Shaping a nanobody against a bacterial nucleotidyltransferase

Our target is a nucleotidyltransferase, or possibly one domain of it, from the bacterial candidate phyla. The site is a patch of helices and adjoining loops, where aromatic and aliphatic side chains lie among charged ones. All the structures and binding outcomes here are computational predictions, not measurements.

The target's sequence: MNNALESITDDFNKALNRLSEALELAPTRIHKDATIQRFEFCFELSWKTIKLFLNNQGIECKSPRDCFRRAADYGLIDNPARWFDFLDARNLIAHTYNIKTADKIYKKAAIFRKNAQKLLNELKEQ

The starting binder, a 125-residue nanobody: QVQLVESGGGVVQPGRSLRLSCAASGSDFSIIVMGWYRQAPGKQRELVASIIMKDDYTNYADSVKGRFTISRDNSKNTMYLQMNSLKPEDTAVYYCYAIVRRPGSTSVKSIKEYWGQGTQVTVSS

Numbering runs sequentially along each chain, with no antibody scheme. At the outset, the binder's CDR2 loop faces target residues G58, E60, R70 and D73, CDR1 touches the target's I59, and CDR3 lies over the target's Y74 and reaches toward E122. We compare each variant with the incumbent, the best design so far, and swaps carry forward only when their variant takes its place.

We begin in CDR3, where adding I99D to the binder should make predicted binding tighter. The isoleucine simply rests against the target's Y74. Aspartate keeps that contact and adds a hydrogen bond to the tyrosine, while the binder's E113 gains one to the target's Q57. A side chain capable of hydrogen bonding seems to suit this spot. This variant becomes the incumbent.

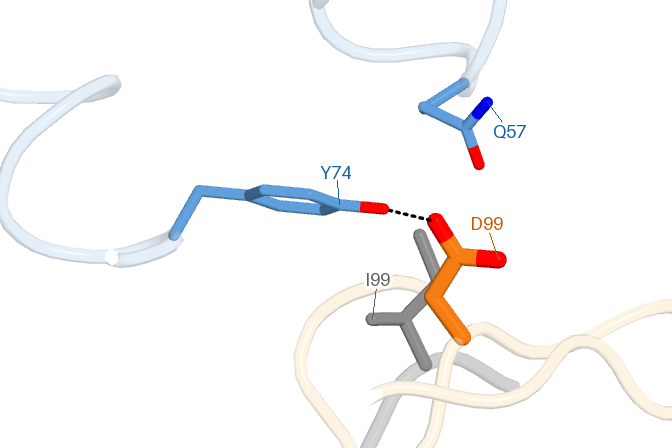
I99D beside target residues Q57 and Y74, with the old side chain gray, the new one orange and the target's residues blue, as in all the close-ups. In every panel, a dashed line is a polar contact in that particular model; some don't hold up in repeat predictions, and the text doesn't count them.

The R101Y+T106S+I111Y variant's predicted affinity falls sharply. In the incumbent, all three CDR3 residues lie near the target's Y74: R101 bonds to its backbone, T106 grazes it and I111 leans against it. The model cannot place the variant reliably, so we have no new contacts to read and cannot single out a swap. The incumbent stays.

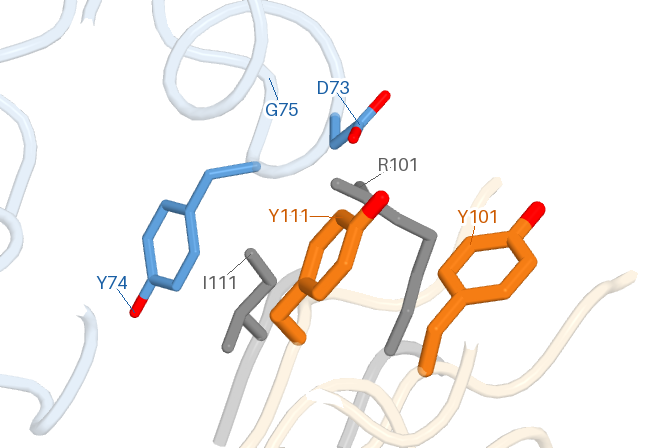
I111Y and R101Y near target residues D73, Y74 and G75, with the variant laid onto the earlier design's pose.

Moving to CDR2, the D55S variant's modelled binding outperforms the incumbent's by a wide margin. The aspartate forms a salt bridge with the target's R70, whereas serine hydrogen bonds to both R70 and D73. Contacts shift around it: the binder's K54 loses its salt bridge to D73, while its V33 reaches the target's Y74 and its Y57 meets the target's I59. A small, neutral hydroxyl probably fits beside this pair of opposite charges better than an acid, which attracts one but repels the other. We carry D55S forward.

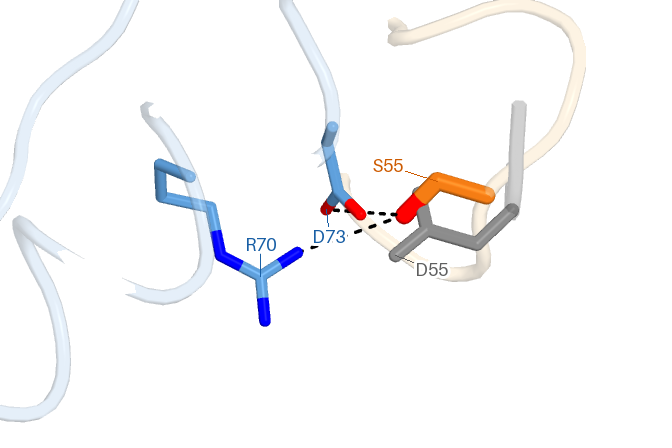
D55S with target residues R70 and D73, the old binder laid onto the new pose.

With I52L+V108L+E113K in place, the binder is expected to bind better. In CDR2, leucine 52 keeps the isoleucine's contacts with the target's I59 and D73 and adds R70 and Y74. In CDR3, leucine 108 holds on to the target's Y74, L76 and E122, and its longer side chain also reaches F53 and Q126. Lysine 113 hydrogen bonds to the target's Q57, which the glutamate by now only brushes.

Elsewhere, the binder's Y57 and N59 gain hydrogen bonds, while its S55, S107 and K109 give some up. Fuller nonpolar packing is a plausible reason for the gain, though we cannot divide the credit. All three swaps enter the incumbent.

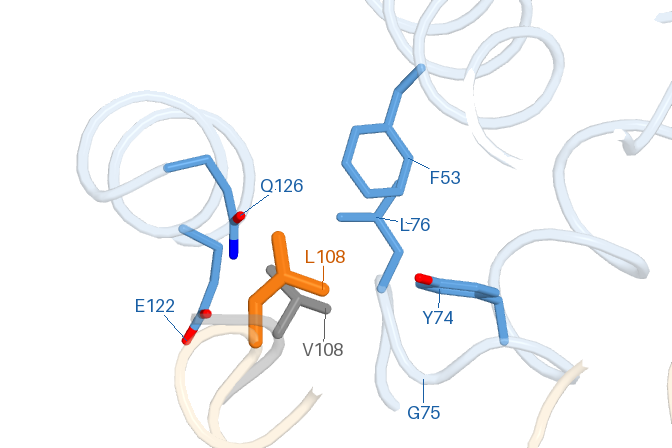
V108L among target residues F53, Y74, G75, L76, E122 and Q126.

Predicted affinity after S50D is greatly reduced. This CDR2 serine hydrogen bonds to the backbone of the target's G58, and aspartate merely skims that loop. The binder's V33 and L52 lose packing too, although its D56 gains a salt bridge to the target's R70. A larger, charged group probably cannot settle so close to the backbone. We keep the serine.

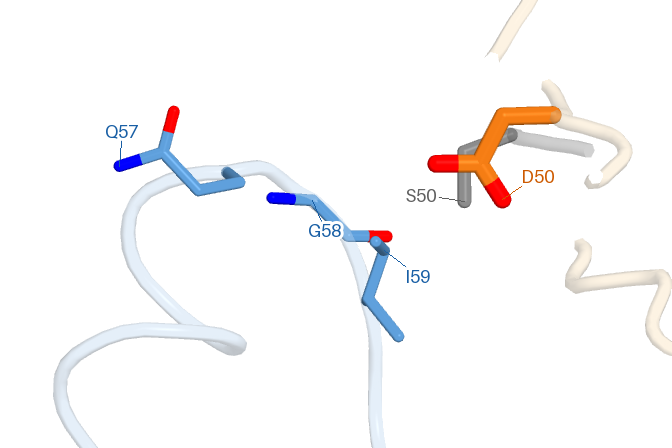
S50D next to target residues Q57, G58 and I59.

The Y57H+S107T+I111V variant's computed grip is about as tight as before. The binder's Y57 lies against the target's I59 and R70 and hydrogen bonds to D66 and the E60 backbone, and histidine retains only the R70 contact. In CDR3, threonine 107 sits more firmly against the target's E122 than serine does, while valine 111 draws back from Y74. Gains and losses may cancel, or these contacts may matter less than they appear to. The incumbent stands.

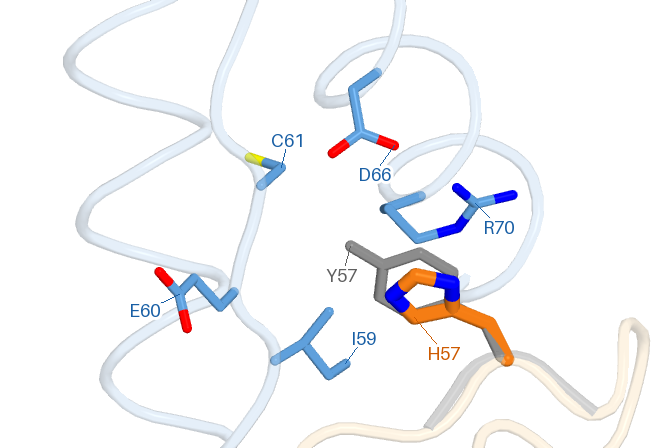
Y57H with target residues I59, E60, C61, D66 and R70.

Adding N59Y to the binder should weaken predicted binding. This CDR2 asparagine hydrogen bonds to the backbone at the target's G58 and E60. Tyrosine lies against E60 but makes neither bond, and the binder's nearby Y57 loses its hold on the target's I59 and D66. A compact amide seems to match the exposed backbone better than a bulky ring does, and the asparagine stays.

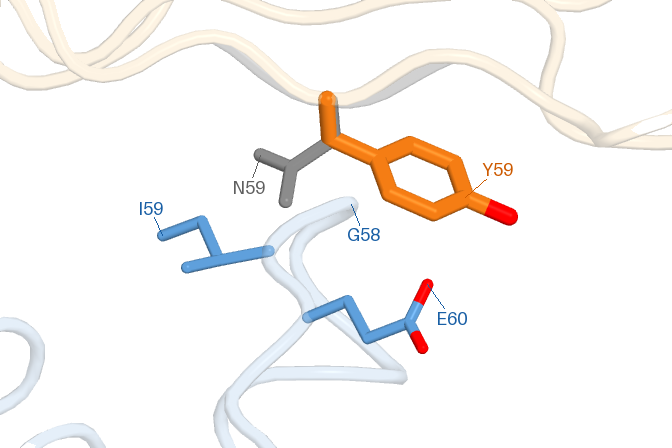
N59Y beside target residues G58, I59 and E60.

The I111L variant's predicted affinity drops steeply. Both side chains rest against the target's Y74, so the local contact does not explain the result. Around them, the binder's D99 loses its packing with Y74, its K113 loses the bond to the target's Q57, and its Y57 leaves the target's I59. Perhaps branching next to the backbone, which isoleucine shares with the valine we saw earlier, helps hold CDR3 in shape. We keep isoleucine.

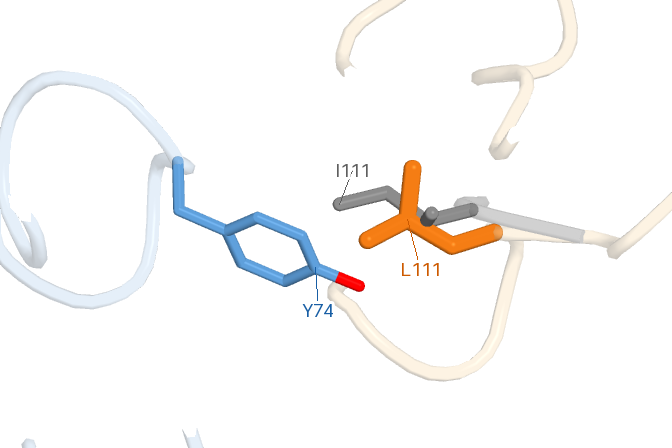
I111L against target residue Y74.

In CDR1, the V33S variant's modelled binding roughly parallels the incumbent's. Valine touches the target's I59 and Y74, while serine makes only glancing contact with Y74. The binder's Y97 and K113 also lose their bonds to the target's Q57. These contacts appear dispensable, but there is no gain and the swap is left behind.

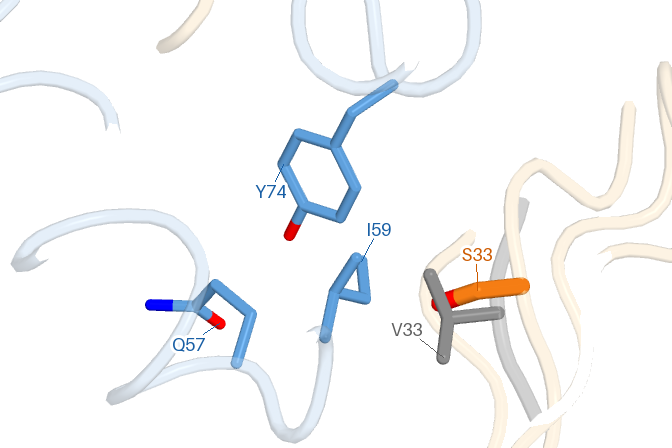
V33S near target residues Q57, I59 and Y74.

With Y57H+D99P+S107T, the binder is expected to bind far worse. Histidine 57 again keeps only the target's R70, and threonine 107 hardly reaches E122. Proline 99 gives up the hydrogen bond to the target's Y74 and most of the contact, and the binder's L52 also loses R70 and Y74. Since the other two swaps were tolerated alongside I111V, suspicion falls on the backbone-constraining proline, though it is not tested alone. The incumbent stays.

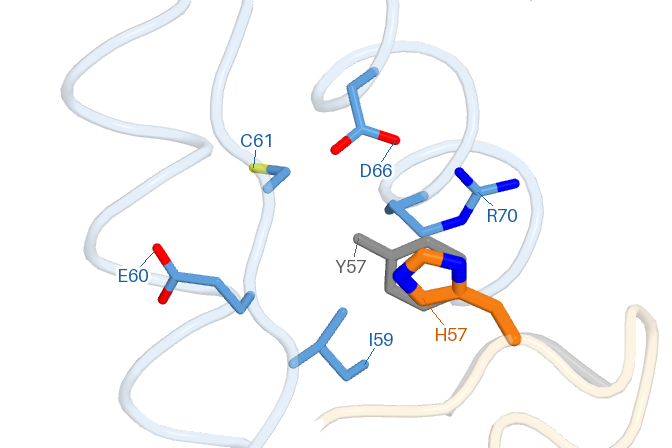
Y57H amid target residues I59, E60, C61, D66 and R70.

Predicted affinity after D99W is essentially unchanged. Tryptophan trades the aspartate's contacts with the target's Y74 for packing and hydrogen bonds with Q57, while the binder's K113 loses its own bond to Q57. The position apparently accepts a much larger residue that finds another polar partner. We continue with aspartate.

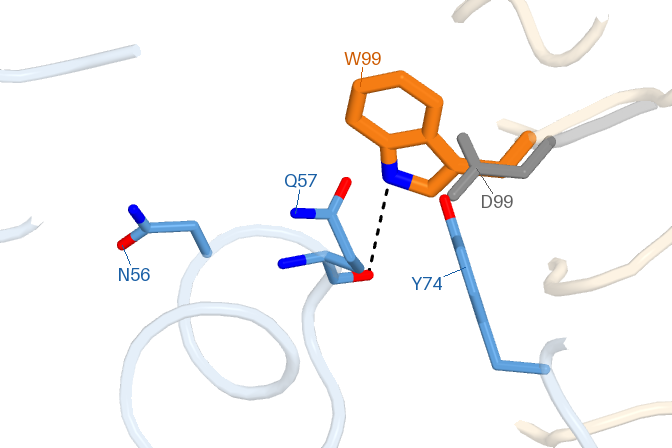
D99W with target residues N56, Q57 and Y74.

The I32R variant's computed grip is much looser than before. This CDR1 isoleucine sits against the target's Y74, and arginine keeps the contact and even adds a bond to its backbone. However, the binder's L108 loses both Y74 and its backbone bond to the target's E122, and its K113 loses the target's Q57. The long, charged side chain may disturb the way CDR3 sits, at a cost the new bond cannot repay. We set it aside.

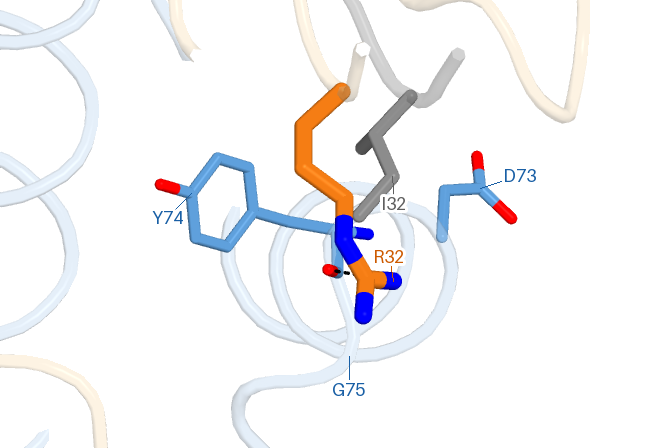
I32R beside target residues D73, Y74 and G75.

Adding K109P to CDR3 should make predicted binding much weaker. Lysine lies along the target's E125, which proline scarcely reaches, and the binder's V33, L52 and Y57 all lose packing in the other loops. Proline may bend CDR3 right beside L108 and shift the whole binder, and it also removes a positive charge near an acid. Lysine stays.

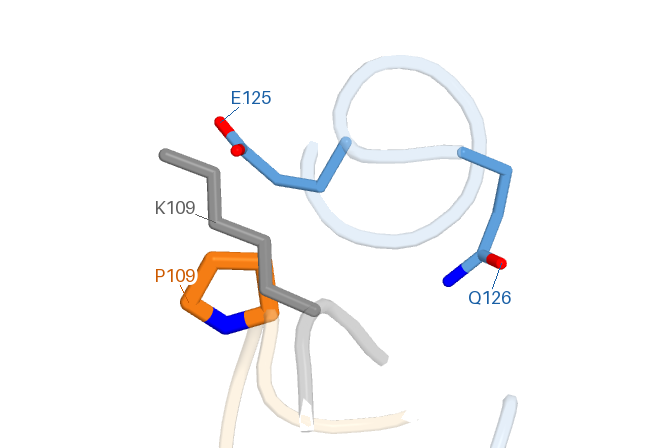
K109P near target residues E125 and Q126.

Taken alone, the R101Y variant's predicted affinity decreases. In this incumbent the arginine only brushes the target's Y74 and G75, and tyrosine makes no lasting contact. The visible losses are in CDR2, where L52 leaves the target's R70 and Y74 and Y57 loses its bond to D66. The effect seems indirect, since the local contacts say little. We retain arginine.

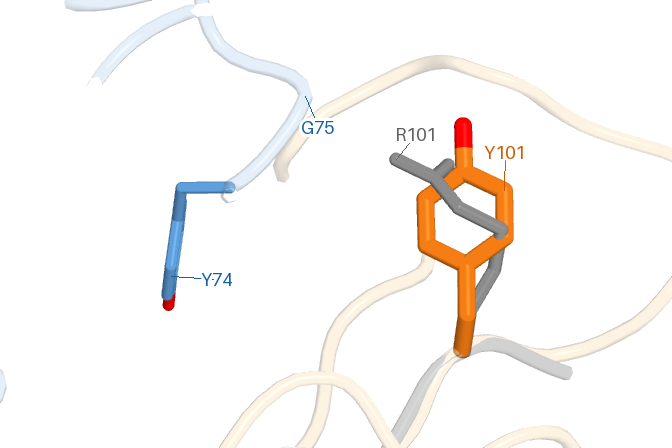
R101Y near target residues Y74 and G75.

The Y97V variant's modelled binding is on a par with the incumbent's. This CDR3 tyrosine hydrogen bonds to the backbone of the target's Q57, while the short valine has no stable contact with the target. That bond apparently contributes little, and the incumbent stands.

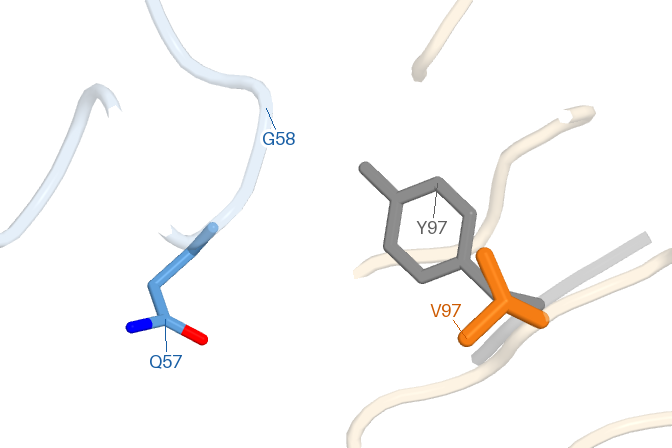
Y97V beside target residues Q57 and G58.

With I32E+S55T+D99I, the binder is expected to bind much more weakly. Glutamate 32 all but leaves the target's Y74, threonine 55 touches D73 without the serine's hydrogen bond, and isoleucine 99 rests against Q57 instead of bonding to Y74. The binder's L52 and Y57 lose packing as well. D99I reverses an earlier gain, but any of the three could contribute, and none is kept.

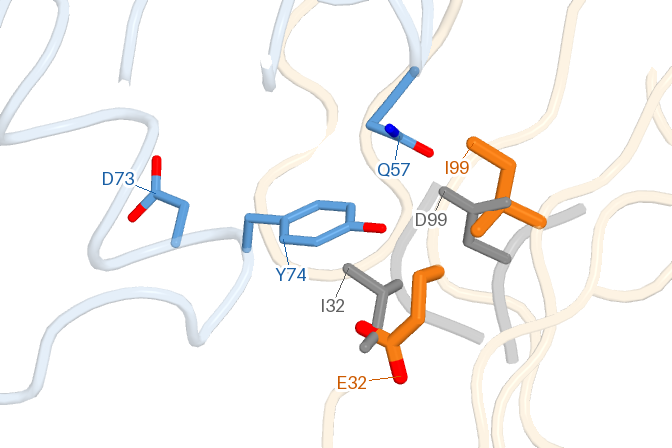
D99I and I32E with target residues Q57, D73 and Y74.

Predicted affinity after I32L is about the same. Leucine takes over the contact with the target's Y74, although the binder's L108 slips off that residue and its Y57 leaves the target's I59. Set beside the charged substitutions, this suggests that position 32 prefers a medium-sized nonpolar side chain. We stay with isoleucine.

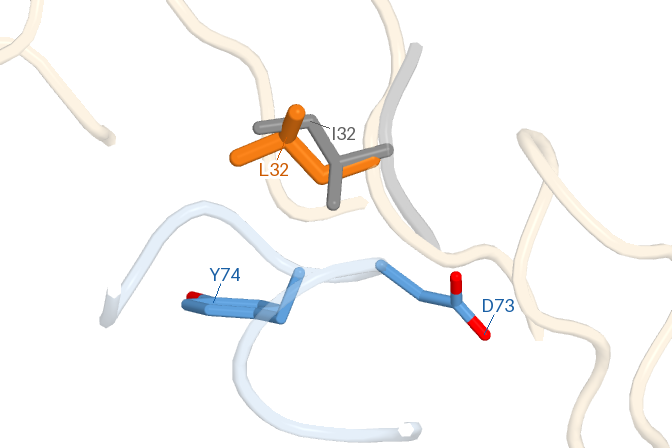
I32L next to target residues D73 and Y74.

The N59Y+Y97N+L108Y variant's computed grip is far looser than before. Tyrosine 59 again lacks the backbone bonds to the target's G58 and E60, and asparagine 97 loses the one to Q57. Tyrosine 108 gains a hydrogen bond to the target's Q126 but gives up Y74 and the backbone bond to E122. N59Y is unfavorable alone, and the deeper drop suggests that one or both companions add to the cost. The incumbent stays.

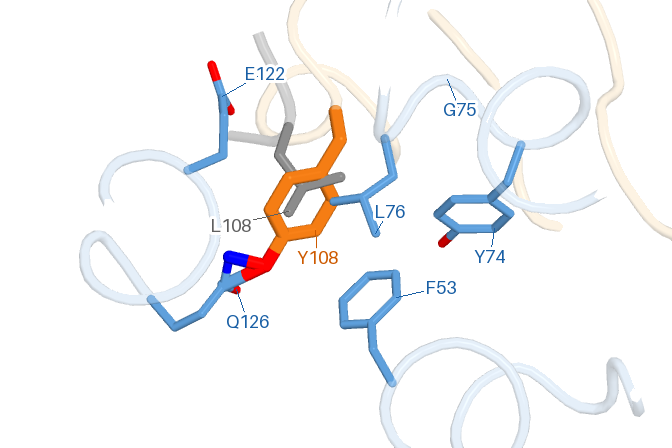
L108Y among target residues F53, Y74, G75, L76, E122 and Q126.

The best design overall therefore carries I52L+D55S+I99D+V108L+E113K. It is predicted to bind far better than the starting nanobody, and the model is confident in its interface.

The final sequence: QVQLVESGGGVVQPGRSLRLSCAASGSDFSIIVMGWYRQAPGKQRELVASILMKSDYTNYADSVKGRFTISRDNSKNTMYLQMNSLKPEDTAVYYCYADVRRPGSTSLKSIKKYWGQGTQVTVSS

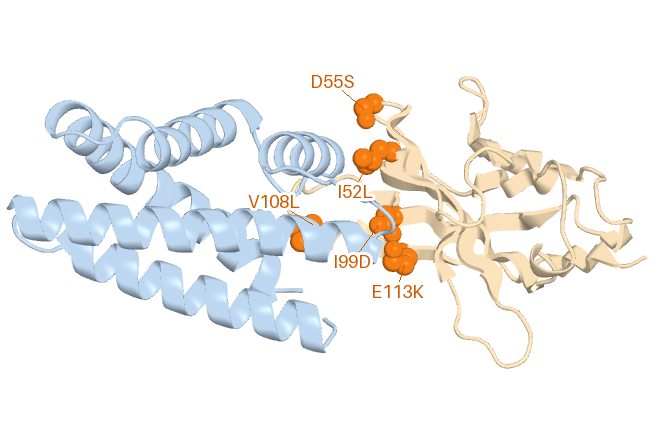
The whole final complex, with the target pale blue, the binder pale orange and the side chains that differ from the start as orange spheres.

So what does this target want? The predictions favor surrounding its Y74 with aliphatic side chains: isoleucine or leucine at binder position 32, isoleucine at 111, and leucines at 52 and 108, though those two arrived together with lysine 113. At binder position 99 they favor a hydrogen-bonding residue, either aspartate facing the target's Y74 or tryptophan facing its Q57. In CDR2 they favor small, neutral polar groups, with serine 50 and asparagine 59 meeting the target's backbone from G58 to E60, and serine 55 beside its D73. Binder positions 33 and 97 look more forgiving.

The predictions argue against acids at binder positions 50 and 55, arginine at 32, tyrosine at 59 or 101, leucine at 111, and proline at 109 and probably 99. Above all, they favor swaps that let the loops stay seated together, since a new bond in one place can come with lost packing across the interface.